A histidine on a helix of the target, the putative transcriptional regulator MarR from Helicobacter mustelae, touches five side chains of the starting 65-residue minibinder. Every structure and binding effect here is a computational prediction, with no experimental measurement behind it.

Target: MEQSHTQESIAVLENNDIIKKIFAIEKKVRAIIVESLRQFDIGFEQAKLLMILEAHEQKSKEAIHAKRIAEILCKDKTTISRAIQVLEGKGLILCQKGSGDKRAIEISLTKEGKRLVGIVYNVKIHHIQKFHQHFTQEEKENLTRLLSHLLEILE

Starting binder: DINKELFEEFESLIKEAASKTPKRRKLAKKMAKLLRKQKDAGNTYGAIFVVYAAQYDLKELAEEE

Structure prediction before any mutation:
Amino acid sequence: MEQSHTQESIAVLENNDIIKKIFAIEKKVRAIIVESLRQFDIGFEQAKLLMILEAHEQKSKEAIHAKRIAEILCKDKTTISRAIQVLEGKGLILCQKGSGDKRAIEISLTKEGKRLVGIVYNVKIHHIQKFHQHFTQEEKENLTRLLSHLLEILE
Amino acid sequence: DINKELFEEFESLIKEAASKTPKRRKLAKKMAKLLRKQKDAGNTYGAIFVVYAAQYDLKELAEEE
């Protein structure tokens, strides 16, 4: 049993093609986002925060708190607080004290923040357009399922 | 080449906008200049950003007008 598990772990590592492709894909997606925003001096973590805000605002009229964002990103509050300060200084987000807990900072996108995220979303879609053209809906669903399973294994 | 197609769409967008109103012509000229700057710098991702920024900003301006 222990030797079989070790061999499976070695086989996963030696099945470099899957792992290499995952890293290469992540690098390409990251570069699309970061390089698109280079002229605004916005890093990848800051861009992820903006995209979380946009996704939240599409689904809910309720304000989102910095604590919730930190949970979603699996980051401590200090790391998120720094990103929030940078984005607020750039006029991309608005920070307000919550009506209930005055220590709870409510975060929302400004008009410019919404513009920026909307443009970046279209840039991202442009770059994955071949994905949609070359895969059936079933293939895309299967790929998503397999990647989700892989994520569960790695948690 | 989807990038070539996108840049051709940009040229059509800018030409159409320039023929509509003075505000749209001014914005179209601004976006064309920004695109040239990104291309001259070799920043392909930035150039693509400018095309989508132009689409967004011209749509917003048209809705105001």

That histidine, target H126, meets I2, N3 and L6 of the binder's first helix and I48 and Y52 of its third. Along the third helix, Y45 lies against target I32, E35 and H127, F49 sits among target S36, F40, L116, I119 and V123, and D57 forms a salt bridge with target R115. Each candidate carries mutations of the reference, the best binder so far.

## Candidate 1

What do I2→N, Y45→F and I48→V do?

Result: Predicted affinity is lower. Binder I2 and I48 lose nonpolar bulk beside target H126, and Y45 loses its hydroxyl. The model cannot place this binder reliably, so the cause stays open.

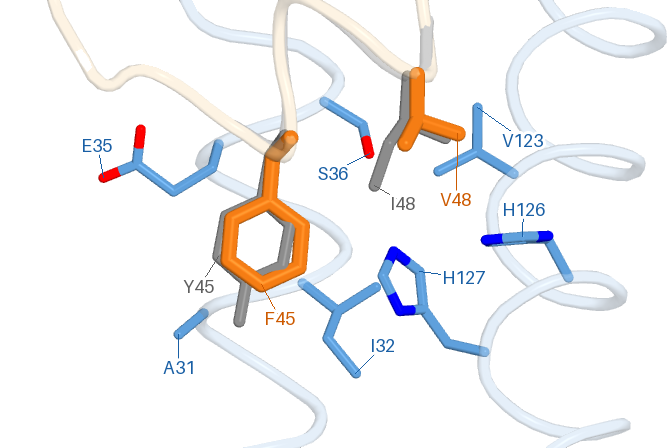
Y45→F and I48→V near target E35, V123 and H126, with old side chains gray, new ones orange and target residues blue. These views use one predicted model apiece and draw its polar contacts as dashes; the discussion ignores those that don't recur across predictions.

## Candidate 2

How do Q38→N and Y45→N fare?

Result: Computed binding goes up sharply, making this the reference. Binder N45 still touches target I32 and E35 and adds hydrogen bonds to E35 and H127, while the binder's loop residue N43 gains one to the E35 backbone. A small amide seems to suit this polar patch. Binder N38, in helix 2, makes no lasting contact, though its share is not isolated.

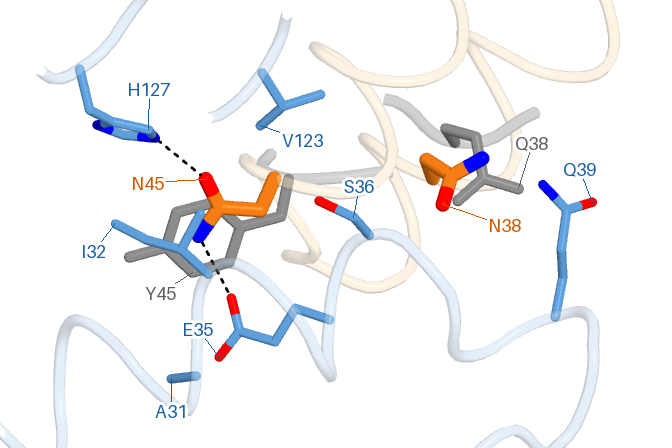
Y45→N and Q38→N with target E35, Q39 and H127.

## Candidate 3

What follows from N43→F and F49→W?

Result: The predicted effect is strongly negative, with no dependable binding mode. Phenylalanine cannot make binder N43's side-chain hydrogen bonds, and tryptophan may overfill the pocket around target F40.

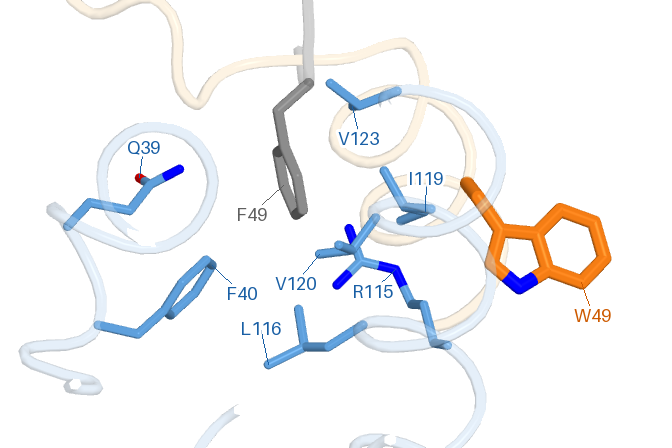
F49→W overlaid on the reference pose, near target F40, L116 and V123.

## Candidate 4

How does binding respond to Y52→S and D57→Q?

Result: Predicted affinity is far lower, and the placement is uncertain. Serine lacks the ring that covers target N122, V123 and H126, and glutamine lacks the charge that pairs with target R115.

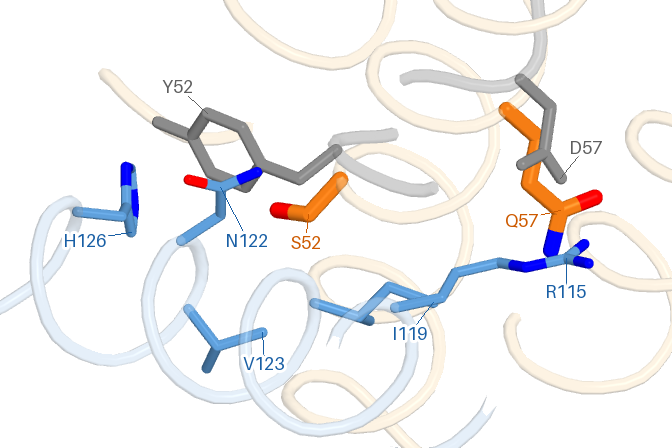
Y52→S and D57→Q beside target R115, N122 and H126.

## Candidate 5

What happens with N43→D, A53→Y and D57→W?

Result: They are expected to hurt badly, and no reliable complex emerges. Possible causes include an acid facing target E35, crowding at target I119 and loss of the salt bridge.

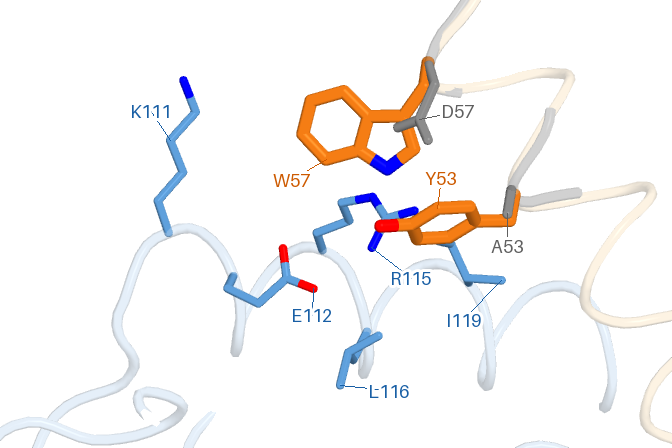
A53→Y and D57→W overlaid on the reference pose, near target R115 and I119.

## Candidate 6

What is the effect of N45→S, F49→A and D57→E?

Result: Computed binding goes down steeply. Binder A49 reaches only target S36, leaving the hydrophobic pocket empty, and S45 keeps its hydrogen bond to target H127 but not to E35. Binder E57 preserves the salt bridge, so the other two mutations are likelier causes.

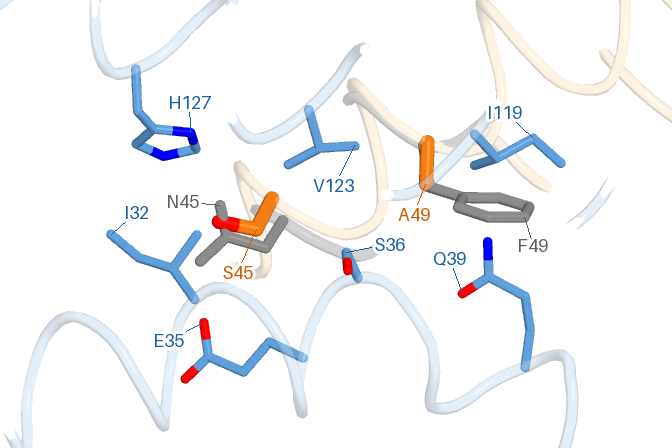
F49→A and N45→S with target E35, S36 and V123.

## Candidate 7

In helix 1, what do I2→L, N3→D and E9→Q change?

Result: They are predicted to improve binding, and all three enter the reference. Binder D3 keeps the hydrogen bond to target H126 and adds a salt bridge to K130, a plausible source of the gain. Binder L2 trades target H126 for Q133 while staying against Q129 and K130. Binder Q9 stays off the interface.

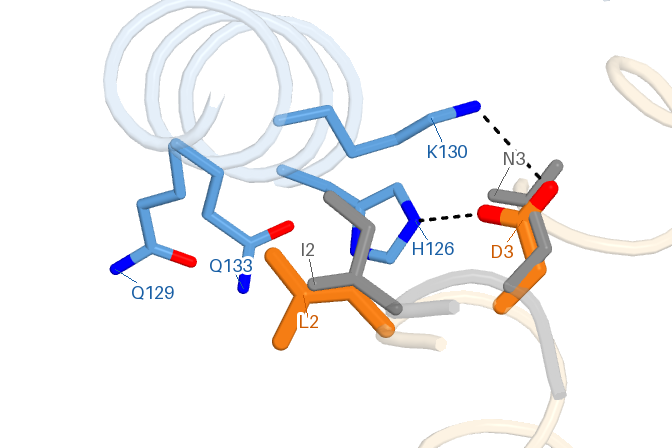
I2→L and N3→D beside target H126, K130 and Q133.

## Candidate 8

Where do L6→Q and F49→Y lead?

Result: Predicted affinity falls a long way, and the binder's position becomes uncertain. Both add polar groups where nonpolar side chains make contact, against target H126 and within the pocket.

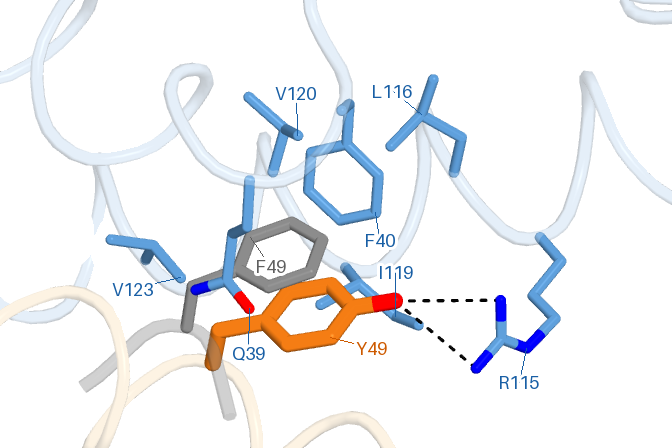
F49→Y near target F40, L116 and V120.

## Candidate 9

In helix 2, what comes of M31→Y, L35→F and K39→I?

Result: Computed binding is essentially unchanged, so the reference stands. None of the original side chains holds the target. Binder Y31 gains a hydrogen bond to target R115, but N45 loses its bond to target H127, and such shifts may cancel.

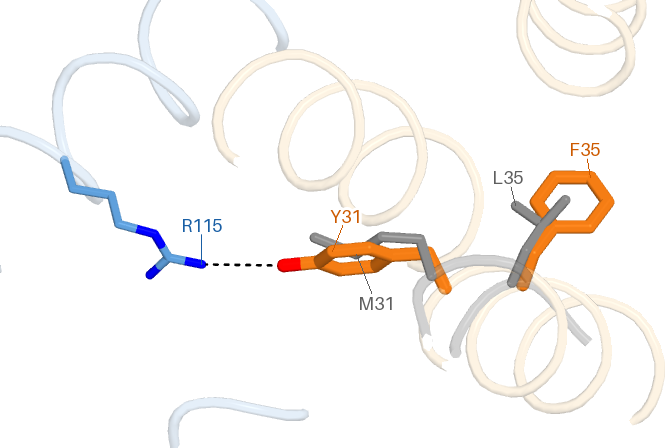
M31→Y and L35→F with target R115.

## Candidate 10

How do G46→T, V50→N and D57→Y affect binding?

Result: The predicted effect is heavily negative. Binder T46 hydrogen-bonds to the target E35 backbone while N43 loses its hold there, and N50 only grazes target Q39. Binder Y57 touches target R115 but cannot form a salt bridge; binder E60 makes one instead, apparently without making up the loss.

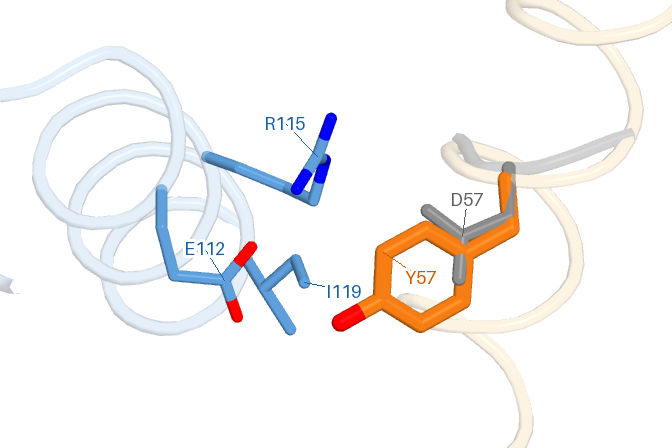
D57→Y near target E112, R115 and I119.

## Candidate 11

What about D3→N, F49→G and Y56→F?

Result: They are expected to hurt severely. Glycine vacates the pocket and may weaken helix 3, while binder N3 loses the salt bridge to target K130. Binder F56 stays against target R115, as the tyrosine does.

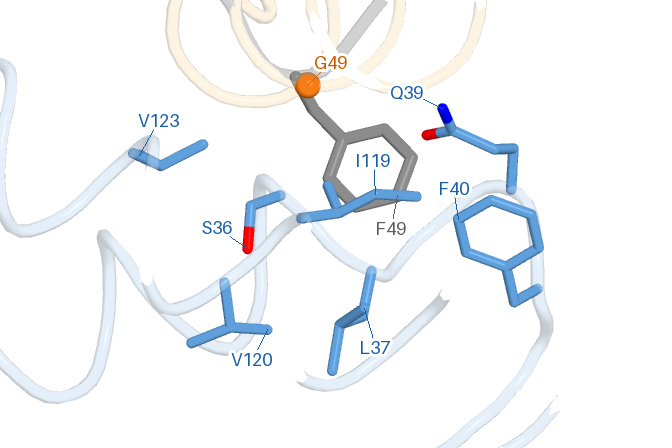
F49→G among target L37, F40, I119 and V123.

## Candidate 12

What do I48→V, F49→H and A53→M produce?

Result: Computed binding drops greatly. Binder H49 hydrogen-bonds to target S36 but loses L37, L116 and V120, suggesting that polar bonds poorly replace hydrophobic burial here. Binder V48 no longer reaches target V123, and M53 keeps the contact with target I119.

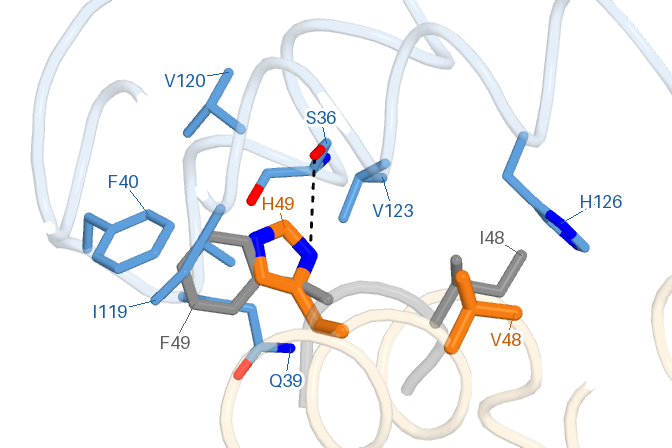
F49→H and I48→V with target S36, F40 and V123.

## Candidate 13

How do N43→D and N45→G play out?

Result: The pair is predicted to impair binding. Binder D43 replaces a hydrogen bond with a like charge near target E35, and G45 gives up the bonds to target E35, S36 and H127.

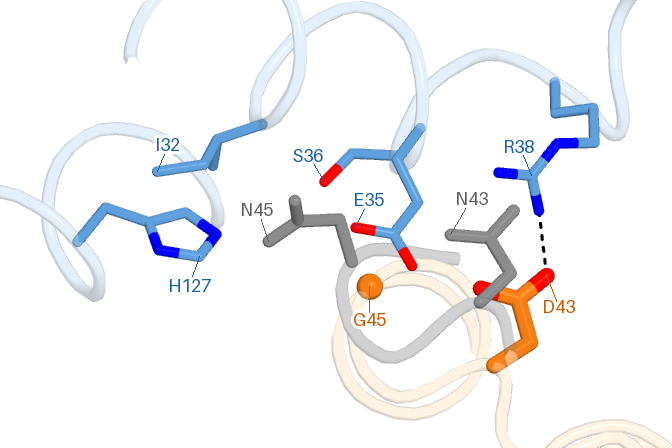
N45→G and N43→D beside target E35, S36 and H127.

## Candidate 14

What results from N45→L and D57→Y?

Result: Predicted affinity is much lower, with no trustworthy placement. Leucine resembles asparagine in size but lacks its hydrogen-bonding amide, and tyrosine removes the charge facing target R115.

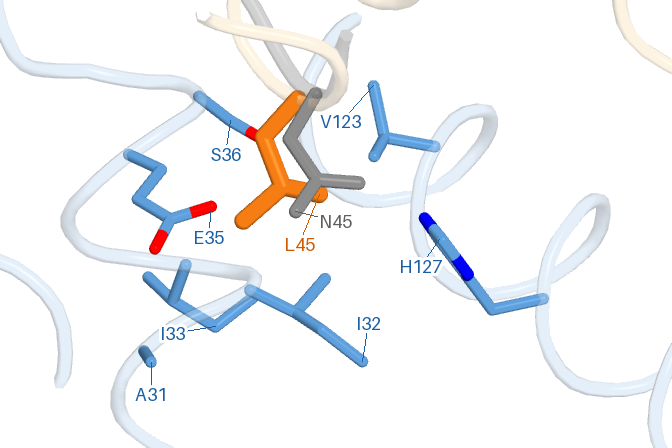
N45→L overlaid on the reference pose, near target I32, E35 and H127.

## Candidate 15

How does the binder do with L2→Q, M31→T and N45→Q?

Result: Computed binding goes down markedly. Binder Q45 keeps the hydrogen bond to target H127 but loses those to E35 and S36, perhaps because it is too long. Binder Q2 adds bonds to target Q133 and the K130 backbone, and T31 makes no contact, so the contacts only partly explain the drop.

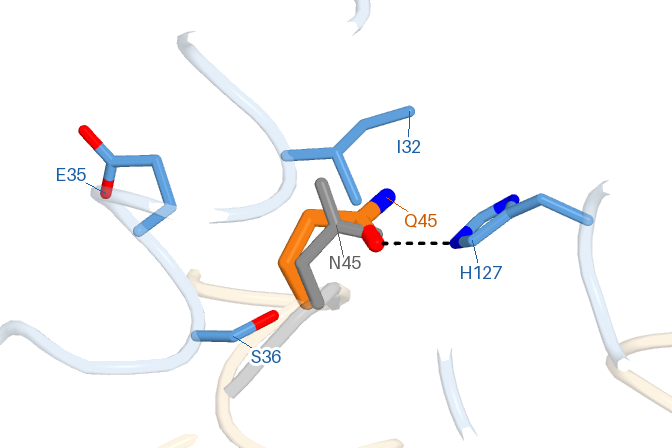
N45→Q with target E35, S36 and H127.

## Candidate 16

What do D3→N and F49→Y do together?

Result: The predicted effect is negative. Binder Y49 stays in the pocket but loses target L37 and L116, and N3 lets go of target K130. The decline is milder than in candidate 8, which suggests that L6→Q contributes there.

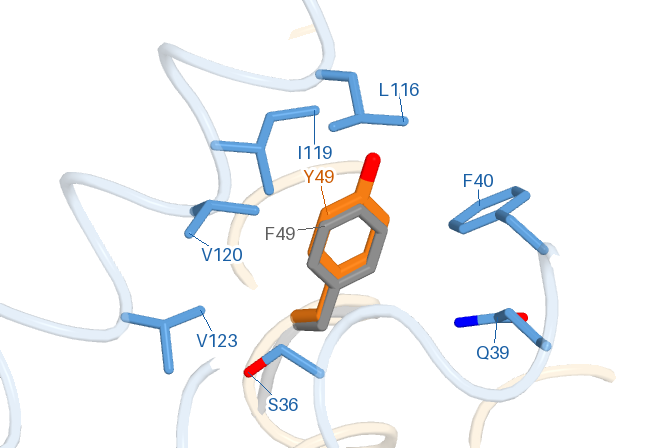
F49→Y among target F40, L116 and V123.

## Candidate 17

What is the outcome of Y52→F and A53→E?

Result: They are predicted to impair binding greatly. Binder F52 keeps the tyrosine's contacts and E53 gains a salt bridge to target R115, yet the binder shifts and F49 loses target V120. A larger, charged side chain against target I119 may be responsible, though the missing hydroxyl cannot be excluded.

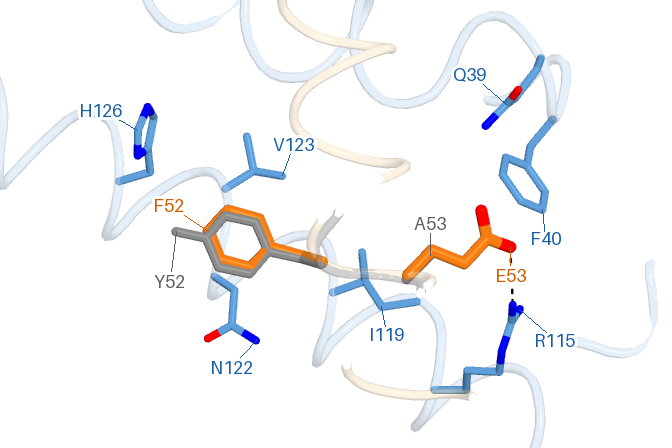
Y52→F and A53→E near target R115, I119 and H126.

## What the target favors

Candidate 7 is the best overall. With I2→L, N3→D, E9→Q, Q38→N and Y45→N, its predicted affinity is far higher than the starting binder's, and its interface is modelled with confidence.

Final binder: DLDKELFEQFESLIKEAASKTPKRRKLAKKMAKLLRKNKDAGNTNGAIFVVYAAQYDLKELAEEE

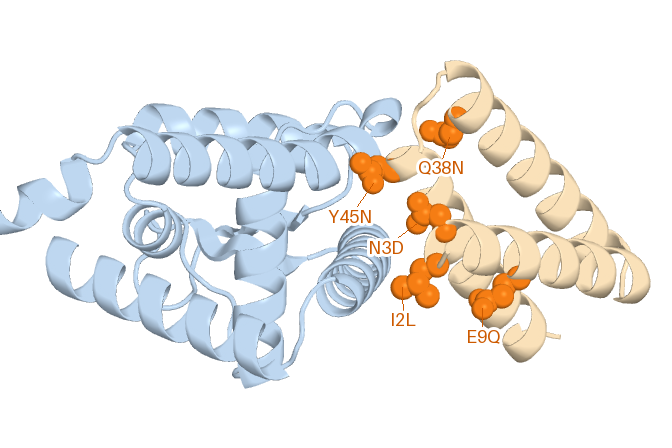
The final complex, with the target pale blue, the binder pale orange and mutated side chains as orange spheres.

Because mutations come in groups, the preference at any one position is an inference. The predictions favor phenylalanine at binder position 49, filling the pocket of target L37, F40, L116, I119, V120 and V123. Around it, they favor binder L6, I48 and Y52 against target H126, and a small A53 against target I119.

At the edges, they favor asparagines at binder positions 43 and 45 for hydrogen bonds around target E35, and acids at positions 3 and 57 opposite target K130 and R115. They disfavor emptying the pocket or giving it a larger or more polar occupant, placing an acid beside target E35, and replacing binder N45 with a shorter, longer or nonpolar side chain.